Target, a SnoaL-like domain-containing protein from Pseudomonadota: MFRDRALESPMSNPAIAIPNLLYRYAQHIDAGEFTEAATLFQFGHIRLGPNQILTEPKDIEAMWRSMVRTYSDGTCRTRHLITNPIIELSEDESEASVSSSWTVIQQTESFPLAVVASGRYQDTVFLHQQRWWFREKAYLGIDLIGDMSADLVSRGAG

Starting design, a 65-residue minibinder: MSDKVKELKESLKQEILEQYPGVTDADAQKLVDMAAGSLDPEERAELVAKYPDAAQGARLSFFVK

The site had a helical face around target Met63 and Met67, beside a pocket lined by Tyr25, His80, Trp102, Tyr121 and Tyr139. The binder laid its first helix along that face and put its C-terminal tail into the pocket. All structures and binding effects here were computed, not measured, and may be mistaken.

## Trial 1: Q56H/F63I/V64N

Gln56 in helix 4 had no lasting contact. In the tail, Phe63 touched target Trp102, Val104, Ile142 and Met148, and Val64 touched target Leu48, Met63, Met67 and Tyr139. Judged against the start, Q56H/F63I/V64N diminished predicted binding. No reliable pose emerged, perhaps because a smaller side chain and a polar amide suited these greasy surfaces poorly.

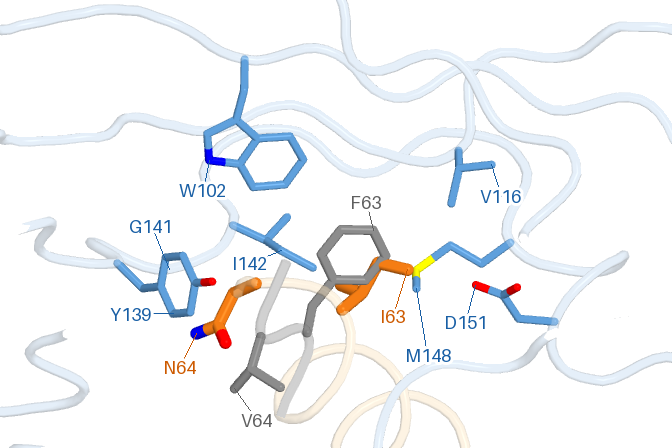
V64N and F63I overlaid on the earlier pose near target Trp102, Tyr139 and Ile142, with old side chains gray, new ones orange and target residues blue. Dashes in these pictures mark polar contacts in a single prediction; the discussion ignores those that don't recur across predictions.

## Trial 2: A35I/L60I/K65R

Ala35 in helix 2 grazed target Met67, and Leu60 in helix 4 met target Ile142 and Ile145. Terminal Lys65 lay against target Val68 and His80, its backbone hydrogen-bonding to Tyr25, His80 and Tyr121. Predicted affinity after these mutations came out lower. The placement was uncertain, though a bulkier residue 35 may have crowded the interface.

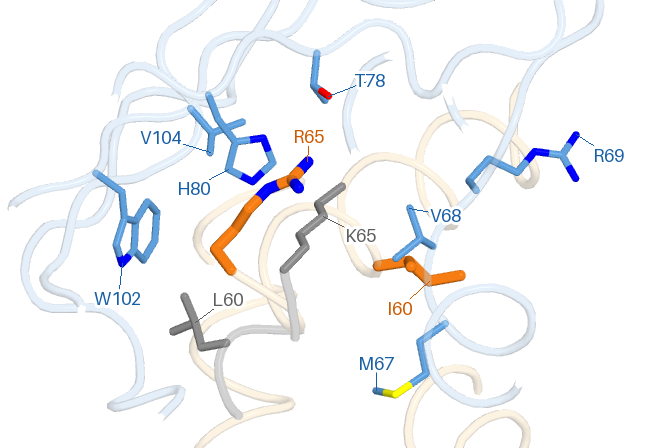
K65R and L60I, with target Met67, Val68, His80 and Trp102.

## Trial 3: V5S/L8V/L60R

In helix 1, Val5 touched target Ala62 and Met63, and Leu8 touched target Leu48, Gln52, Leu54 and Met63. Leu60 still faced the target's isoleucines. With all three mutated, binding was expected to weaken. There was no dependable pose, but trimming the helix's hydrophobic face and putting a charge beside isoleucines were both plausible costs.

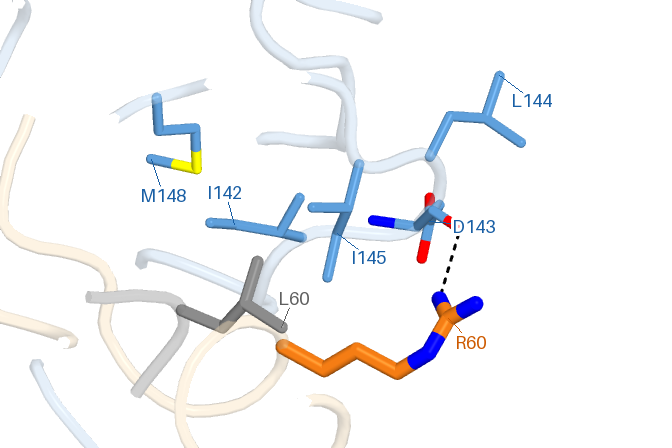
L60R, with target Ile142, Ile145 and Met148.

## Trial 4: E7D/K65R

Glu7 in helix 1 had no lasting contact, while Lys65 sat by target Val68 and His80. Relative to the start, E7D/K65R improved predicted binding and became the working design.

Arg65 added a hydrogen bond to the target's Met67 backbone, although its own backbone bond to Tyr25 disappeared. Binder Arg59 also reached target Met148. Arginine's longer reach may have helped, but Asp7, still out of contact, came with it.

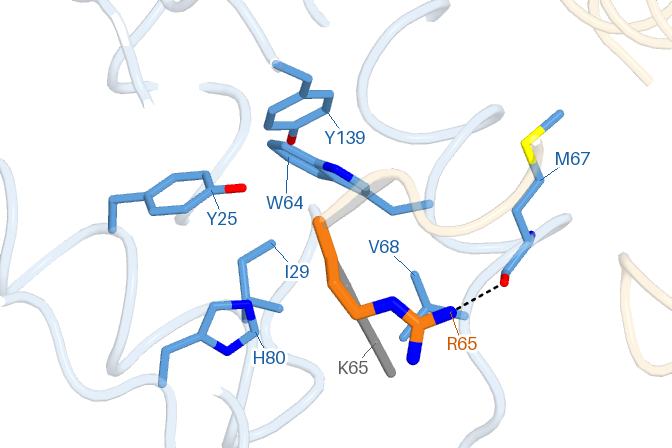
K65R, with target Tyr25, Met67, Val68 and His80.

## Trial 5: K4R/R44M

Lys4 in helix 1 rested on target Leu54 and Asp59. Arg44 in helix 3 touched target Leu152 and hydrogen-bonded to the backbone there and at Asp151, close to the like-charged target Arg69. Modelled affinity following K4R/R44M was lower.

Arg4 gained a bond to the target's Ile53 backbone. Met44 touched target Leu152 and Val153 but lost the hydrogen bonds, which may have been worth more than relief from charge repulsion.

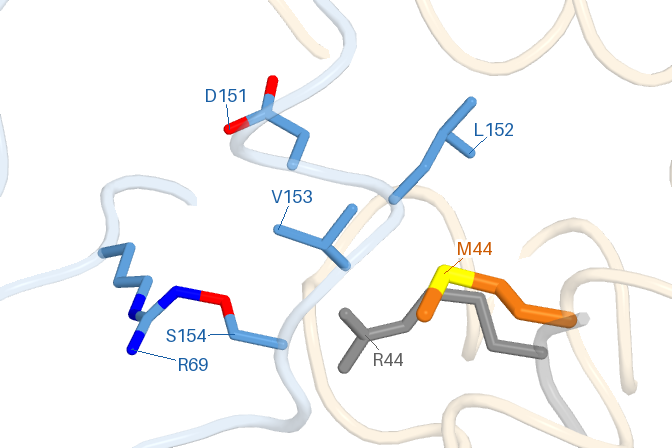
R44M, with target Arg69, Asp151, Leu152 and Val153.

## Trial 6: A35V/R59G/R65D

Ala35 brushed target Met67, Arg59 in helix 4 lay on target Met148 and Leu152, and Arg65 bonded to the target's Met67 backbone. With these mutations, binding was predicted to weaken sharply. No credible pose remained. Glycine would give up side-chain packing and helix stability, and aspartate could not donate arginine's hydrogen bond.

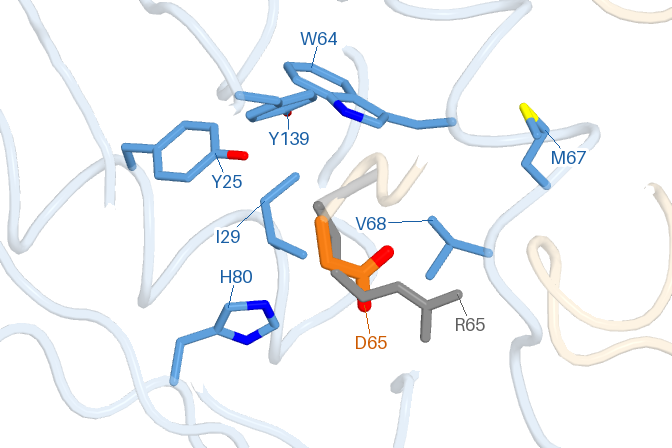
R65D, with target Met67, Val68 and His80.

## Trial 7: L60V/F62Q

Both sites were in helix 4, with Leu60 against target Ile142 and Ile145 and Phe62 against target Met67. Compared with the working design, the pair greatly diminished predicted binding. The binder could not be placed reliably, so contacts offered no explanation.

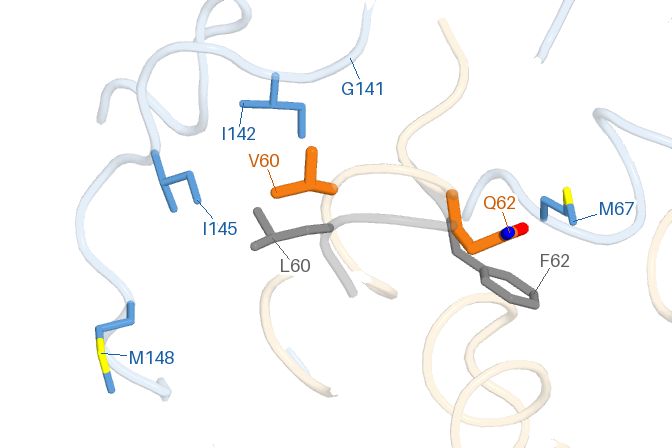
L60V and F62Q, with target Met67, Ile142 and Ile145.

## Trial 8: D3E

Asp3, early in helix 1, had no lasting target contact. Computed affinity after D3E was essentially unchanged, and the mutation was not kept. Glu3 also stayed clear of the target and carried the same charge.

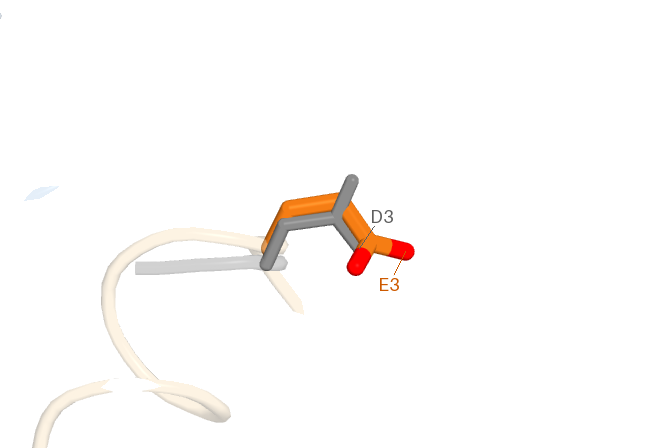
D3E, with no target residue near enough to draw.

## Trial 9: A26E/S38D/L60V

Ala26 in helix 2 and Ser38 in the following loop were out of contact, while Leu60 touched target Ile142 and Ile145. With all three mutations, binding was expected to improve, and they were carried forward.

Val60 kept both contacts, so a smaller hydrophobe apparently sufficed. Neither new acid engaged the target, and binder Arg59 left target Met148, so the contacts did not explain the gain.

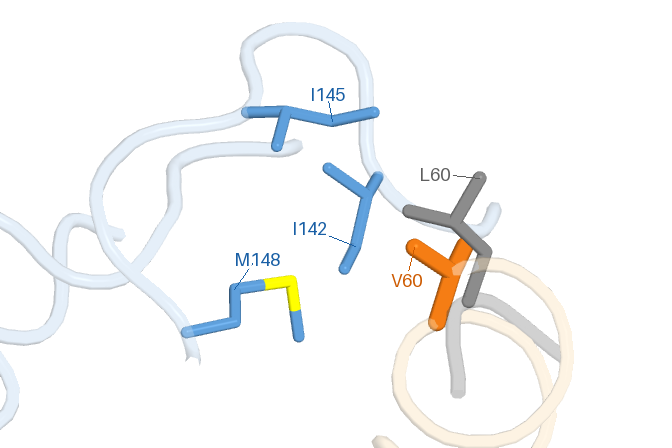
L60V, with target Ile142, Ile145 and Met148.

## Trial 10: A36S/R44F/V64T

Ala36 in helix 2 skimmed target Ser66, Arg44 touched target Leu152, and Val64 sat among target Leu48, Met63, Met67 and Tyr139. Against the working design, this combination reduced predicted binding.

Ser36 made only glancing contact, and Phe44 added target Val153. Thr64 made a backbone bond to target Trp64 but lost Met63. Its hydroxyl in a hydrophobic recess was one possible penalty.

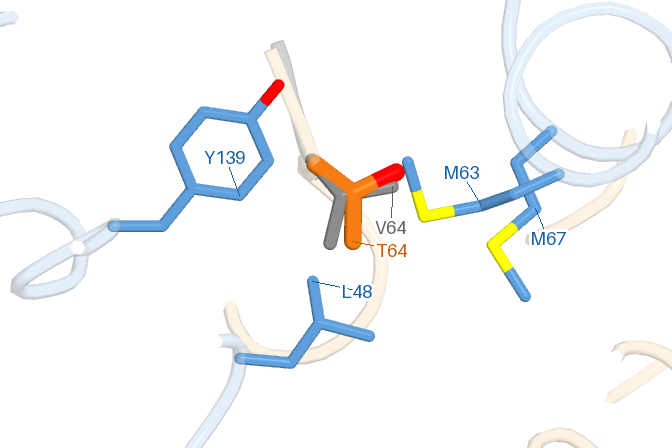
V64T, with target Leu48, Met63, Met67 and Tyr139.

## Trial 11: K4T/M34W

Lys4 lay along target Leu54 and Asp59, and Met34 in helix 2 had no lasting contact. Predicted affinity following K4T/M34W was much lower. No trustworthy pose emerged. Threonine removed a positive charge near the target's aspartate, and tryptophan might have disturbed the binder's fold.

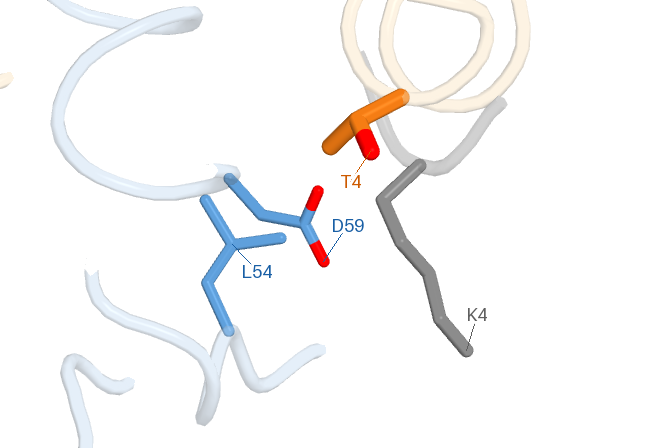
K4T, with target Leu54 and Asp59.

## Trial 12: V5L/L8R/V64L

Val5 touched target Ala62 and Met63, while Leu8 and Val64 shared target Leu48, Met63 and Met67. With the three replaced, binding was expected to weaken greatly. The pose was unresolved. Arginine brought charge into a hydrophobic cluster, and the larger leucines may not have fitted.

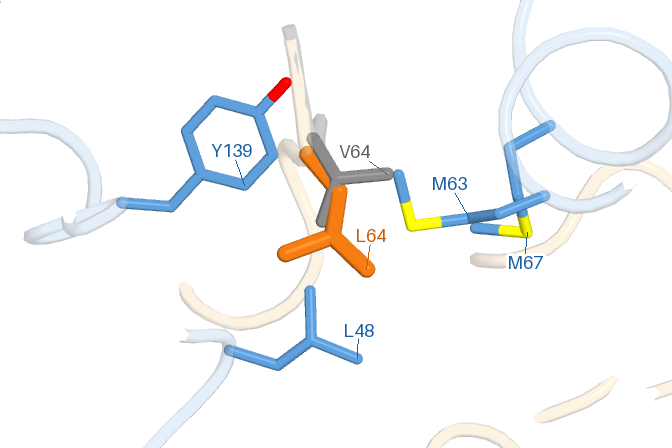
V64L, with target Leu48, Met63, Met67 and Tyr139.

## Trial 13: K9F/P41H

Lys9 in helix 1 hydrogen-bonded to target Ser66 and leaned on Met67, while Pro41 in helix 3 just reached target Gly156. Judged against the working design, K9F/P41H cut predicted binding severely.

Phe9 kept Met67 but lost the hydrogen bond, and His41 made no lasting contact. The binder shifted, with its Leu8 leaving target Met63 and Met67 and its Arg65 losing the Met67 backbone bond. Lysine may have helped hold the helix in register.

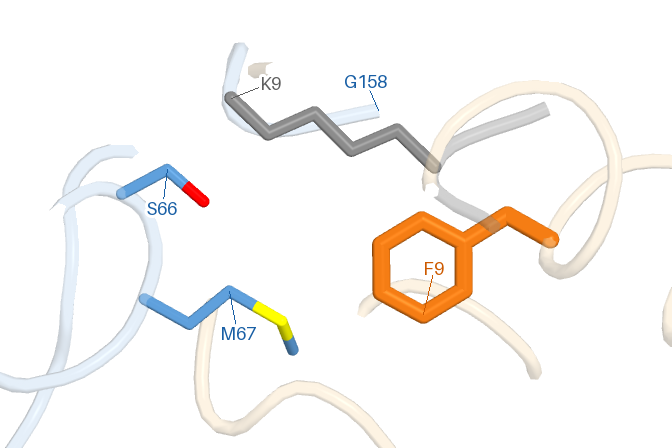
K9F, with target Ser66 and Met67.

## Trial 14: V5W/K9Y

Val5 sat against target Ala62 and Met63, one turn from Lys9 at target Ser66 and Met67. Modelled affinity after V5W/K9Y came out far lower. No convincing pose was found, possibly because two large rings held the helices apart.

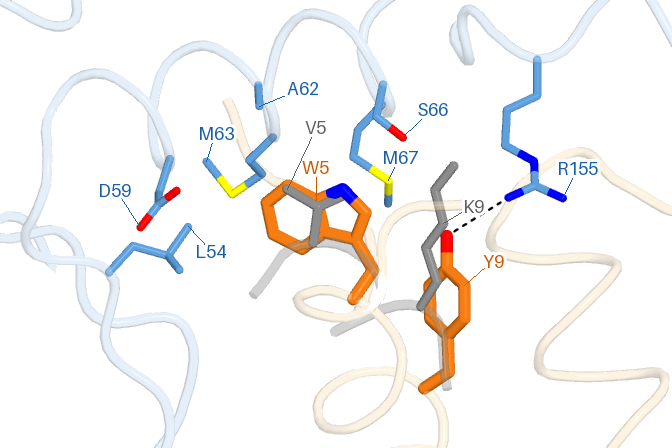
V5W and K9Y, with target Ala62, Met63, Ser66 and Met67.

## Trial 15: D7E/G57K/F62Q

Asp7 and helix 4's Gly57 were out of contact, and Phe62 touched target Met67. With these mutations, binding was predicted to improve, and all were kept.

Gln62 still touched Met67, and binder Lys9 and Ala36 engaged target Ser66 more closely, though Leu8 left target Met63. Neither Glu7 nor Lys57 met the target, but replacing glycine may have steadied the helix. The working design now held both of trial 7's mutations, suggesting that their effect depended on context.

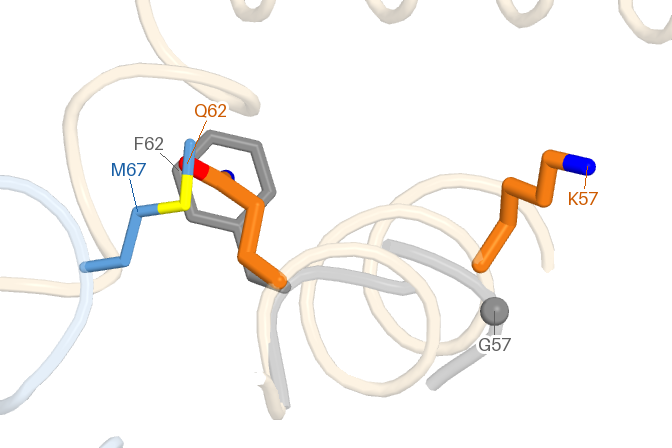
F62Q and G57K, with target Met67.

## Trial 16: L8Q/R65H

Leu8 touched target Leu48, Gln52, Leu54 and Met67. Arg65 lay against target Val68 and His80 and bonded to the Met67 backbone. Relative to the working design, L8Q/R65H strongly diminished predicted binding. The placement was unreliable. Glutamine probably suited the hydrophobic patch poorly, and histidine lacked arginine's reach.

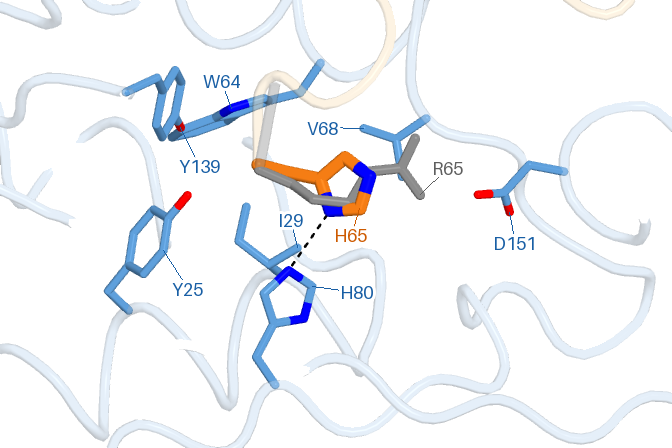
R65H, with target Tyr25, Val68 and His80.

## Trial 17: D40S

Asp40, in the loop before helix 3, had no lasting target contact. Predicted affinity following D40S was much higher, and the mutation was kept.

Ser40 stayed out of contact too, so the effect was presumably indirect, perhaps through the loop's shape or charge. Binder Ala35 and Arg44 now met target Arg69, and Arg44 bonded to the target's Leu152 backbone. Lost contacts included the hydrogen bonds from binder Lys9 to the target's Ser66 side chain and from Arg65 to its Met67 backbone.

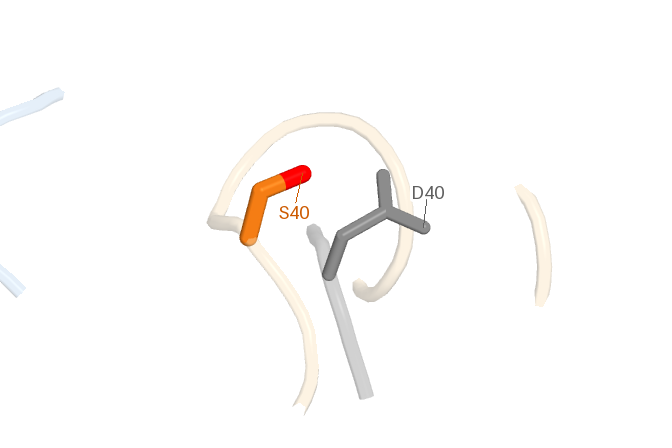
D40S, with no target residue near enough to draw.

## The resulting design

The best design came from trial 17: MSDKVKELKESLKQEILEQYPGVTDEDAQKLVDMAAGDLSPEERAELVAKYPDAAQKARVSQFVR

It carried A26E/S38D/D40S/G57K/L60V/F62Q/K65R, had a confidently modelled interface, and was predicted to bind far better than the start.

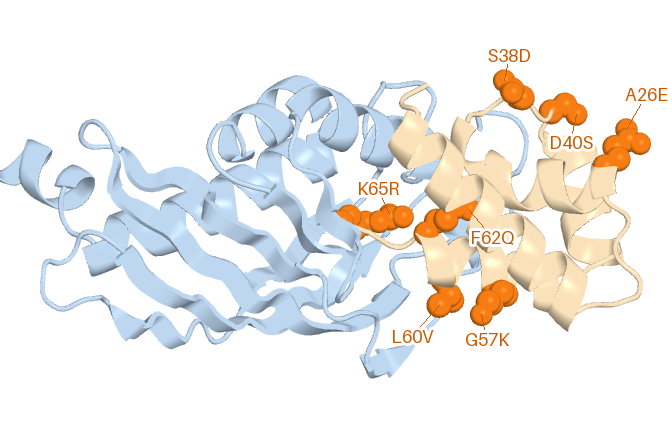
The final complex, with the target pale blue, the binder pale orange and side chains that differ from the start as orange spheres.

The predictions favored a tail with aromatic Phe63 against target Trp102 and Val104, small hydrophobic Val64 among target Leu48, Met63, Met67 and Tyr139, and long, basic Arg65 beside target His80. On helix 1, they favored compact Val5, hydrophobic Leu8 and Lys9 reaching target Ser66, with Lys4 retained. Binder Arg44 and Arg59 supplied polar contacts around target Asp151 and Leu152, including a salt bridge from Arg59. A modest hydrophobe sufficed at binder position 60, and serine beat aspartate at 40.

Variants with polar residues at binder positions 8 or 64, rings at 5 or 9, larger residues at 35, or aspartate or histidine at 65 all fared worse in the predictions. Each carried other mutations as well, so these were tentative things to avoid.